The target is a heavy-metal-associated domain-containing protein from an unclassified Bartonella.

Target sequence: MSENADIVFRVADMTCGHCVKSVTNAIVEALPNAIVKADVASHLVTVSGTQDAAKVKQAIIDADYTPEAV

Starting minibinder: SVANMSVEEIVELIEEAIRIHRGKLRELKKDLREVMEEIGPEKVTFKHVANLARQQGMPALYMVMKGGRNASLEKQREVIKRLMELLEEALQ

The predicted pose of the binder on its target:
Amino acid sequence: MSENADIVFRVADMTCGHCVKSVTNAIVEALPNAIVKADVASHLVTVSGTQDAAKVKQAIIDADYTPEAV
Amino acid sequence: SVANMSVEEIVELIEEAIRIHRGKLRELKKDLREVMEEIGPEKVTFKHVANLARQQGMPALYMVMKGGRNASLEKQREVIKRLMELLEEALQ
């Protein structure tokens, strides 16, 4: 039985608090059960409650940010 | 492509977007100032403004900022300076 590992992206262009809000809202709209932790200082977006990394990535792209898998 | 337009041409598009979104300018100005205070005005780019415009439901402004996001950083900074001046003027 696999562990529910968090999905993590580095989003270097998420550089402000309003950016965090935009990314967070986009992911939750795409994946309503997702729990998002986004941190502007590290530029990391950590998503739990889903294993669909492709859909998380696309939600970030749709919000006009540039995700990089870590 | 907006990225290839002159600063003056982009500002004309922004002036039209401001007229379309006139009921939302106060919140936009507040949020843009907050971003500038947080990261420094010299680091604010079209991507930041586009994100604010999307959050606030300002599609005309969003399309201009997104369309121009590949313009030189110097062009983007000049346009954003002009945007702040236009917001100040519109809200007097």

All structures and binding outcomes here are computed predictions, with no affinity measurements behind them.

## Mutant 1: Ile39 to Leu

Problem: Should replacing Ile39 with Leu, in the binder's second helix, be avoided?

Solution: No, it greatly boosts predicted binding. Both side chains rest against the target's Thr15 and Cys16, but leucine branches farther from the backbone and may fit that loop better. The binder's Glu38 and Lys66 gain hydrogen bonds to the target backbone at His18 and Asp62, respectively, while its Val35 leaves Cys16 and its Leu52 leaves His18. This mutant becomes the template, the design on which further replacements are made.

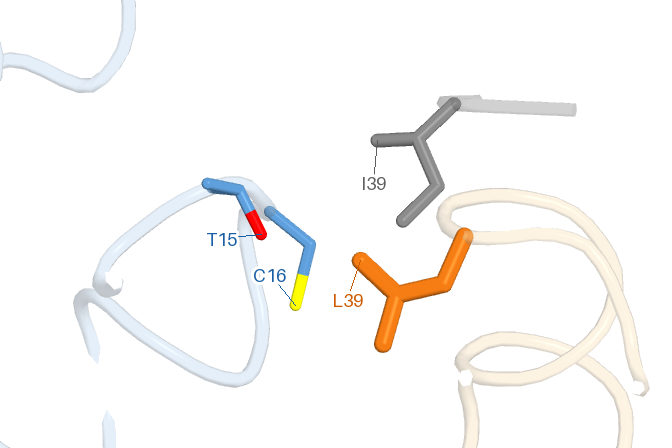
Ile39 to Leu beside Thr15 and Cys16, with the old side chain gray, the new one orange and target residues blue. Here and below, any dashes link polar atoms that lie close in one sampled model; only those that persist from model to model count as bonds in the text.

## Mutant 2: Leu13 to Ile

Problem: Is Leu13 to Ile, in the binder's first helix, expected to enhance or reduce affinity?

Solution: It is expected to do neither. Position 13 makes no lasting contact with the target in either form, and the two hydrophobic side chains are the same size. The template keeps Leu13.

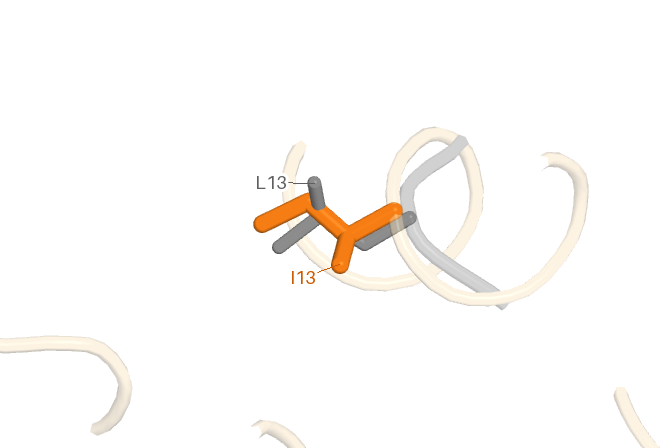
Leu13 to Ile, with no target residue near enough to show.

## Mutant 3: Asp31 to Thr and Leu39 to Ala

Problem: A mutant with Asp31 to Thr and Leu39 to Ala, both in the second helix, binds about as well as the template. True or false?

Solution: False; it is predicted to bind far worse. In the template, Asp31 lies against the target's His18, and Leu39 covers its Thr15 and Cys16. The mutant has no reliable placement on the target. Alanine plausibly leaves a gap where leucine was, but either replacement could be responsible, and neither is kept.

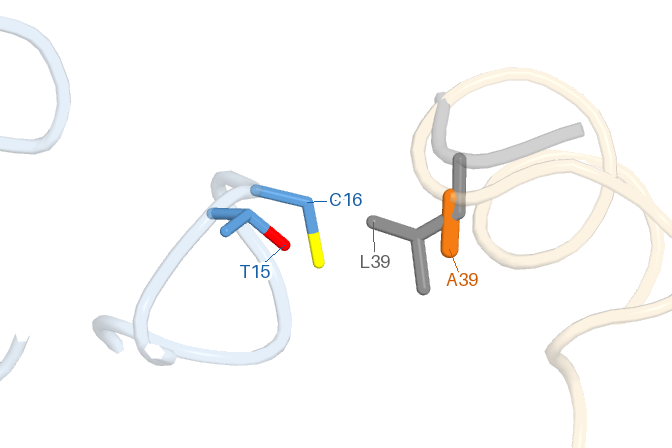
Leu39 to Ala near the target's Thr15 and Cys16.

## Mutant 4: Leu39 to Phe and Arg54 to Trp

Problem: Is the binder improved by Leu39 to Phe together with Arg54 to Trp in the third helix?

Solution: It appears not; predicted binding worsens sharply. The template's Arg54 touches the target's Ala26 and forms a salt bridge with its Glu29, a charge pairing tryptophan cannot make. Phenylalanine may also be too bulky beside the target's Thr15 and Cys16. The modelled complex is too uncertain to show which matters, and the template stays.

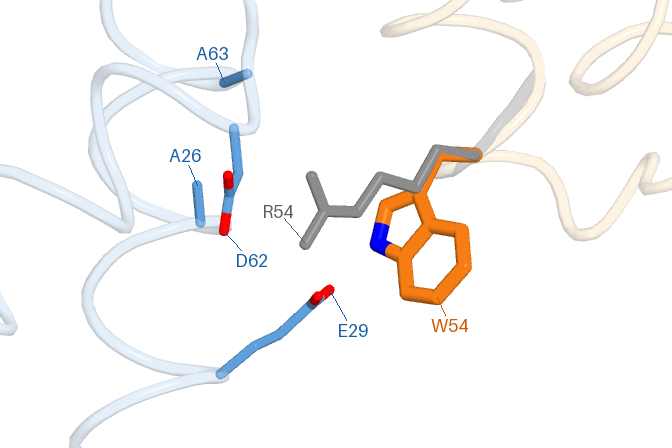
Arg54 to Trp, overlaid on the earlier pose, near the target's Ala26, Glu29, Asp62 and Ala63.

## Mutant 5: Glu34 to Asn

Problem: How does Glu34 to Asn, in the second helix, stack up against the template?

Solution: Far behind it in predicted binding. Glu34 hydrogen-bonds to the target's His18, whereas the shorter, uncharged asparagine has no steady partner on the target. The binder's Leu52 regains contact with His18, which apparently does not compensate. Glu34 stays.

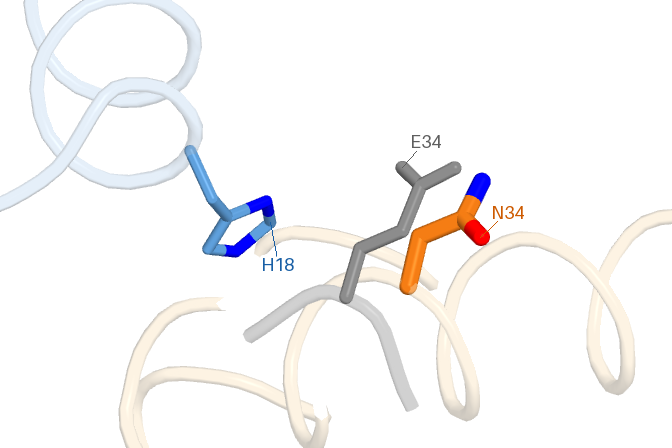
Glu34 to Asn beside the target's His18.

## Mutant 6: Glu38 to Arg

Problem: Should Glu38 to Arg, one helical turn farther along, be avoided?

Solution: Yes, predicted binding drops steeply. Glu38 sits against the target's Cys16 and hydrogen-bonds to the backbone of its His18. With arginine, no dependable binding arrangement emerges. Exposed backbone NH groups at the start of a helix generally welcome a negative charge, so a long, positive side chain probably suits this spot poorly. Glu38 is retained.

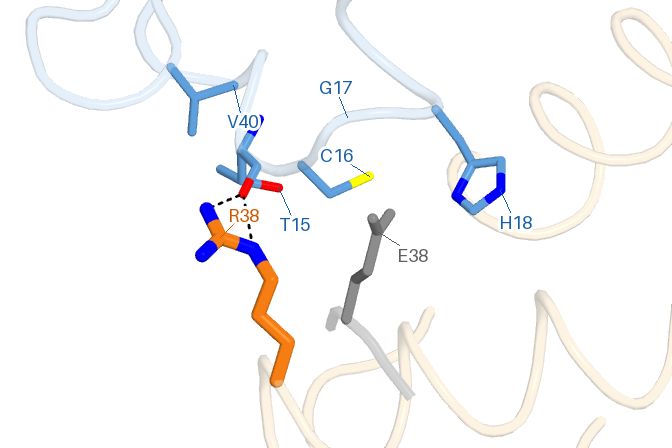
Glu38 to Arg near the target's Thr15, Cys16, Gly17 and His18.

## Mutant 7: Asp31 to Gly and Glu34 to Gly

Problem: Are Asp31 to Gly and Glu34 to Gly together expected to enhance or reduce affinity?

Solution: They are expected to reduce it. Both acidic side chains meet the target's His18, and neither glycine does. The binder's Leu52 and the backbone of its His48 pick up contacts with that histidine instead. The setback is milder than with Asn34 alone, so the missing Glu34 hydrogen bond cannot by itself explain the size of each loss. The template is unchanged.

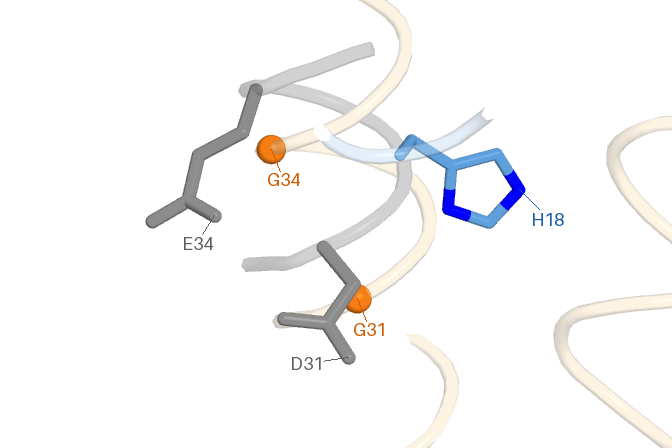
Asp31 to Gly and Glu34 to Gly beside the target's His18.

## Mutant 8: Lys47 to Gly

Problem: Lys47 to Gly, in the third helix, leaves binding about level with the template. True or false?

Solution: False; predicted binding is much weaker. Lys47 links two target loops, forming a salt bridge with Asp13, hydrogen-bonding to the backbone of Asp64 and lying along Asp64 and Tyr65. Glycine offers neither charge nor reach and can loosen a helix, which may be why the mutant finds no convincing position on the target. Lys47 stays.

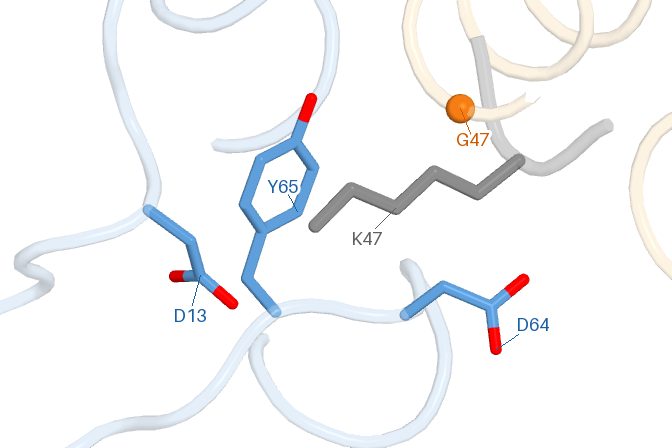
Lys47 to Gly near the target's Asp13, Asp64 and Tyr65.

## Mutant 9: Glu38 to Arg and Leu39 to His

Problem: Is the binder improved by pairing Glu38 to Arg with Leu39 to His?

Solution: It appears not; predicted binding falls a long way. Both original residues touch the target's Cys16, and with them replaced the binder's placement becomes uncertain. Arg38 already has this effect alone, so all we learn about His39 is that it does not rescue it. Neither is carried forward.

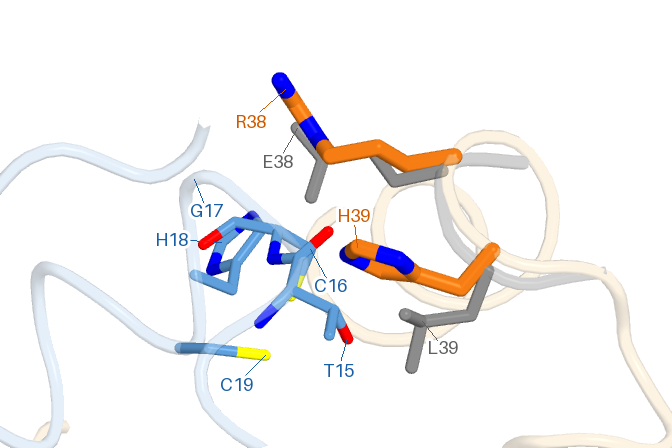
Leu39 to His and Glu38 to Arg, overlaid on the earlier pose, near the target's Thr15, Cys16 and His18.

## Mutant 10: Gln55 to Trp and Glu78 to Gln

Problem: How does a mutant with Gln55 to Trp in the third helix and Glu78 to Gln in the fifth compare with the template?

Solution: It comes out ahead in predicted binding. Gln55 touches the target's Lys21 and hydrogen-bonds to its Ser22, while tryptophan spreads its broad ring farther along that helix, over Asn25, Ala26 and Glu29. The binder's Leu52 returns to the target's His18, and its Glu38 loses the backbone hydrogen bond there.

Position 78 stays clear of the target, making Trp55 the likelier contributor, though the two are not tested separately. Both enter the template.

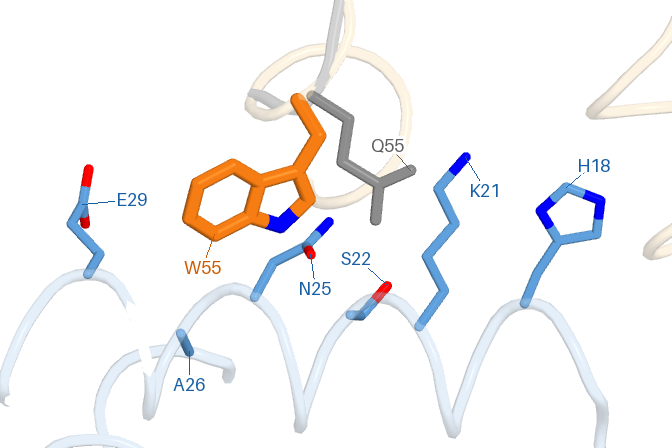
Gln55 to Trp beside the target's Lys21, Ser22, Asn25, Ala26 and Glu29.

## Mutant 11: Asn51 to Tyr and Arg69 to Asn

Problem: Should we avoid combining Asn51 to Tyr, in the third helix, with Arg69 to Asn, in a loop?

Solution: Yes, predicted binding drops heavily. Asn51 fits against the target's Ser22 and hydrogen-bonds to the backbone of its Ala63, while Arg69 forms a salt bridge with its Asp64. The mutant yields no trustworthy complex. Crowding by tyrosine, loss of the positive charge or both could be the cause. Both replacements are dropped.

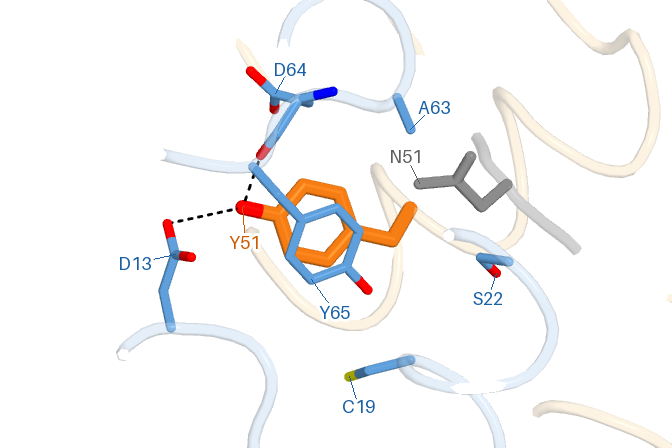
Asn51 to Tyr near the target's Ser22, Ala63, Asp64 and Tyr65.

## Mutant 12: Trp55 to Leu

Problem: Is Trp55 to Leu expected to enhance or reduce affinity?

Solution: It is expected to reduce it greatly. Leucine touches the target's Lys21 and Asn25 but misses Ala26 and Glu29, which tryptophan covers. Hydrophobicity alone therefore seems insufficient here, and the ring's breadth probably matters. Trp55 remains.

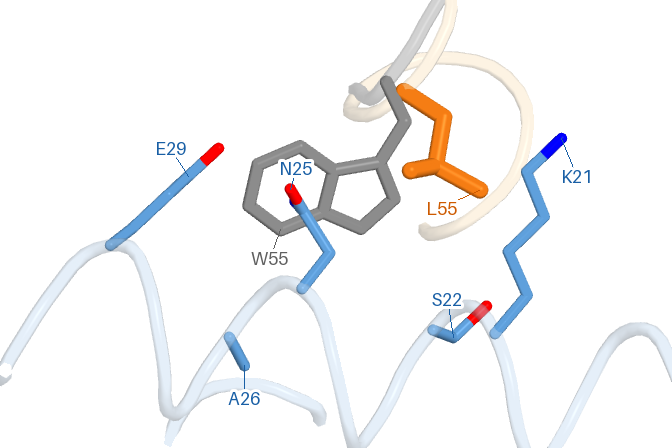
Trp55 to Leu beside the target's Lys21, Asn25, Ala26 and Glu29.

## Mutant 13: Lys47 to Trp

Problem: The Lys47 to Trp mutant and the template bind about equally. True or false?

Solution: False; the mutant is predicted to bind far worse. It cannot be docked with any certainty. Tryptophan has ample surface but cannot reproduce lysine's salt bridge to the target's Asp13. With glycine faring badly too, this position seems to need a slender, positive side chain, and Lys47 is kept.

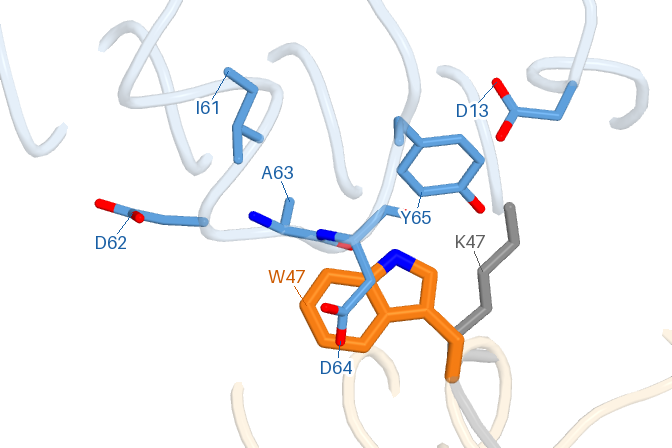
Lys47 to Trp, overlaid on the earlier pose, near the target's Asp13, Asp64 and Tyr65.

## Mutant 14: Asp31 to Glu and Val35 to Ala

Problem: Is the binder improved by Asp31 to Glu plus Val35 to Ala, both in the second helix?

Solution: It appears not; predicted binding is much worse. Where Asp31 simply touches the target's His18, Glu31 hydrogen-bonds to it and forms a salt bridge with the target's Lys21. Ala35 still meets His18, as valine does. The binder's Glu38 regains its bond to the His18 backbone, but its Glu34 loses its own bond to that residue.

These contacts do not readily explain so large a drop, although the lost Glu34 bond or thinner packing by alanine may contribute. The template stands.

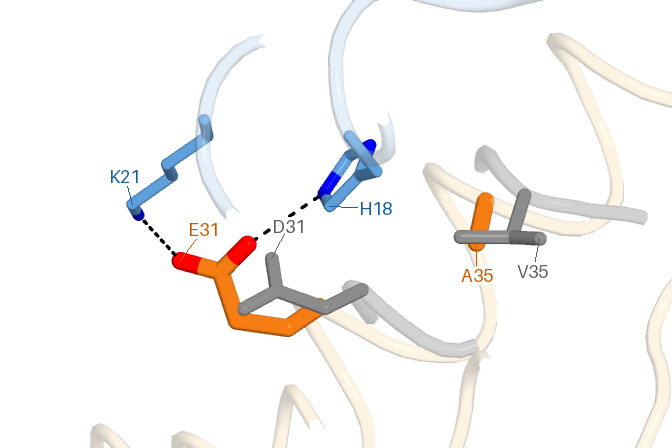
Asp31 to Glu and Val35 to Ala beside the target's His18 and Lys21.

## Mutant 15: Leu39 to Ile

Problem: How does Leu39 to Ile stack up against the current template?

Solution: Well behind it, with a large loss of predicted binding. Isoleucine keeps the target's Thr15 but loses Cys16. The binder's Val35 now reaches Cys16 and its Trp55 touches the target's Ser22, yet its Lys66 loses both the hydrogen bond to the Asp62 backbone and the salt bridge to Asp64. This mirrors the first mutant and suggests that the shape at position 39 affects how the whole binder sits. Leu39 stays.

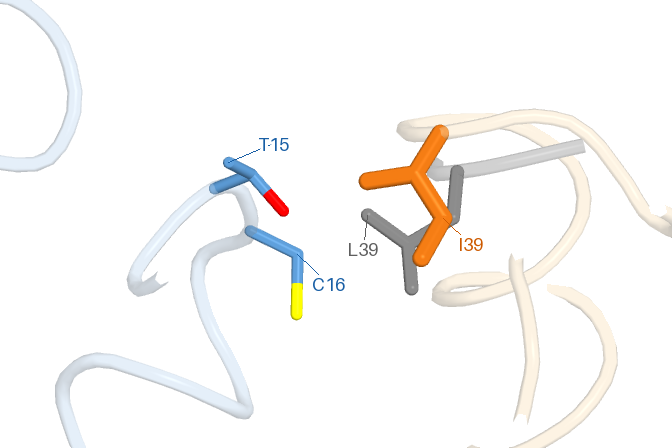
Leu39 to Ile beside the target's Thr15 and Cys16.

## Mutant 16: Arg69 to Val

Problem: Should Arg69 to Val, in the binder's loop, be avoided?

Solution: Yes, predicted binding falls sharply. Short, neutral valine loses arginine's salt bridge to the target's Asp64, and the interface rearranges. The binder's His48, Asn51 and Arg54 form hydrogen bonds to the target's Thr15, Tyr65 and Asp62 backbone, respectively. Meanwhile Leu39 leaves Thr15, and Asn51 leaves Ser22 and Ala63. The salt bridge may help hold the binder in position, and Arg69 is retained.

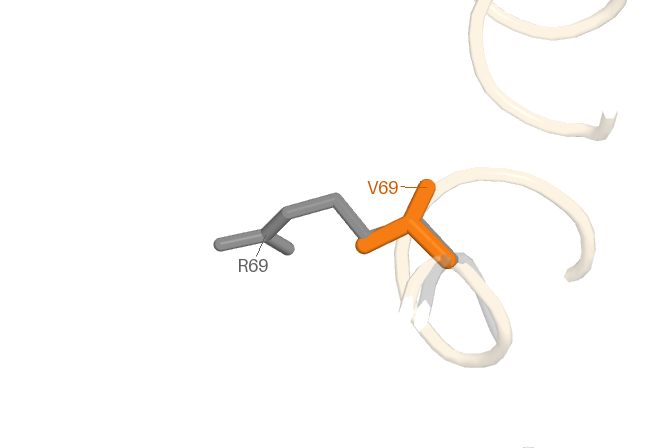
Arg69 to Val, with the old binder overlaid on the new pose and no target residue near enough to show.

## Mutant 17: Thr45 to Glu

Problem: Is Thr45 to Glu, in the loop before the binder's third helix, expected to enhance or reduce affinity?

Solution: It is expected to enhance it. Neither residue makes steady contact with the target, so the contacts do not explain the gain. A negative charge near the start of a helix can stabilize it, but that is only a guess here. Glu45 joins the template.

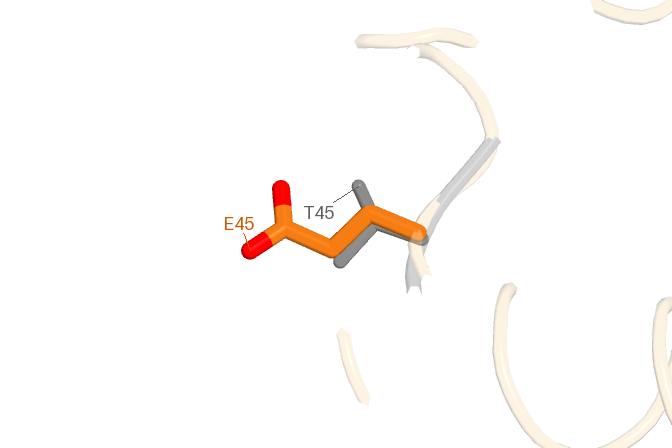
Thr45 to Glu, with no target residue close enough to appear.

## Mutant 18: Arg69 to Tyr

Problem: The Arg69 to Tyr mutant binds about as well as the template. True or false?

Solution: False; its predicted binding is far weaker. Tyrosine lies against the target's Asp64 and hydrogen-bonds to it, but offers no salt bridge. The binder's Lys66 also loses its hold on the target's Asp62 and Asp64. Taken with the valine result, this suggests that positive charge matters more here than merely touching Asp64. Arg69 stays.

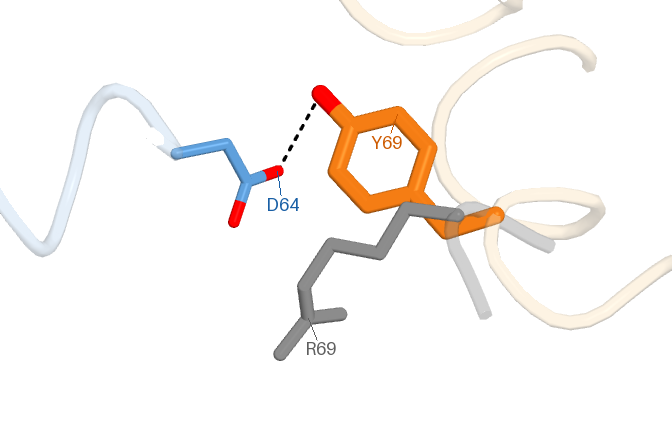
Arg69 to Tyr beside the target's Asp64.

## Mutant 19: Glu38 to Asn and Lys66 to Glu

Problem: Is the binder improved by Glu38 to Asn together with Lys66 to Glu in the fourth helix?

Solution: It appears not; predicted binding worsens greatly. In the template, Glu38 rests on the target's Cys16, while Lys66 bonds to the backbone of its Asp62 and pairs with its Asp64. The mutant has no well-defined binding position. Glu66 would plausibly repel those aspartates, but its effect cannot be separated from that of Asn38. Neither is kept.

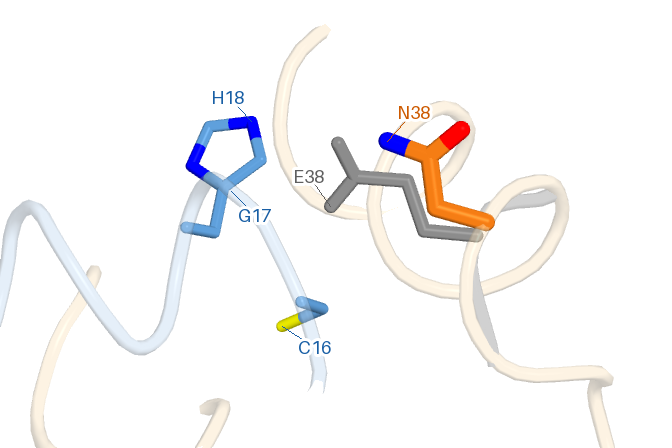
Glu38 to Asn, overlaid on the earlier pose, near the target's Cys16, Gly17 and His18.

## What the target wants

The best design overall is mutant 17, which carries Ile39 to Leu, Thr45 to Glu, Gln55 to Trp and Glu78 to Gln. It is predicted to bind far better than the starting minibinder, with a confidently modelled interface.

Final sequence: SVANMSVEEIVELIEEAIRIHRGKLRELKKDLREVMEELGPEKVEFKHVANLARWQGMPALYMVMKGGRNASLEKQRQVIKRLMELLEEALQ

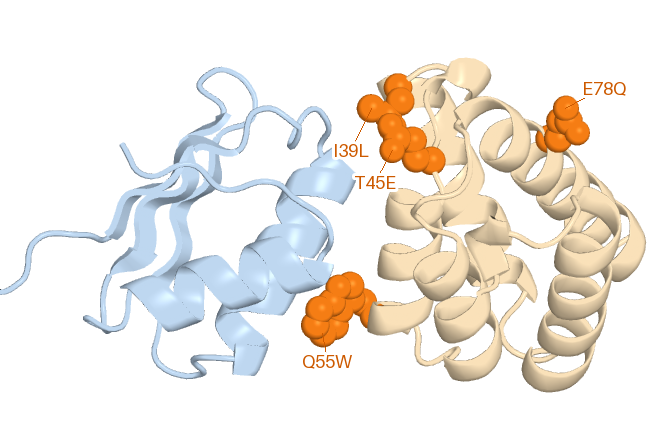
The final complex, with the target pale blue, the binder pale orange and side chains that differ from the start as orange spheres.

Around the target's Cys16 and His18, the predictions favor leucine at binder position 39 and glutamate at 34 and 38. The binder's Asp31, Val35 and Leu52 complete the packing around His18, though none is tested alone. Farther along that target helix, they favor a broad tryptophan at binder position 55, over Asn25, Ala26 and Glu29. Nearby, the binder's Asn51 bonds to the Ala63 backbone and its Arg54 pairs with Glu29; each is replaced only in a double mutant.

At the target's acidic loops, the predictions favor long, positive side chains: Lys47 for Asp13, and Arg69 and probably Lys66 for Asp64. Away from the interface, they also favor Glu45, for unclear reasons.

They argue against removing those positive charges, and against isoleucine at 39, asparagine at 34, arginine at 38 or leucine at 55. New hydrogen bonds are no guarantee either, since several mutants gain them and are still predicted to bind worse.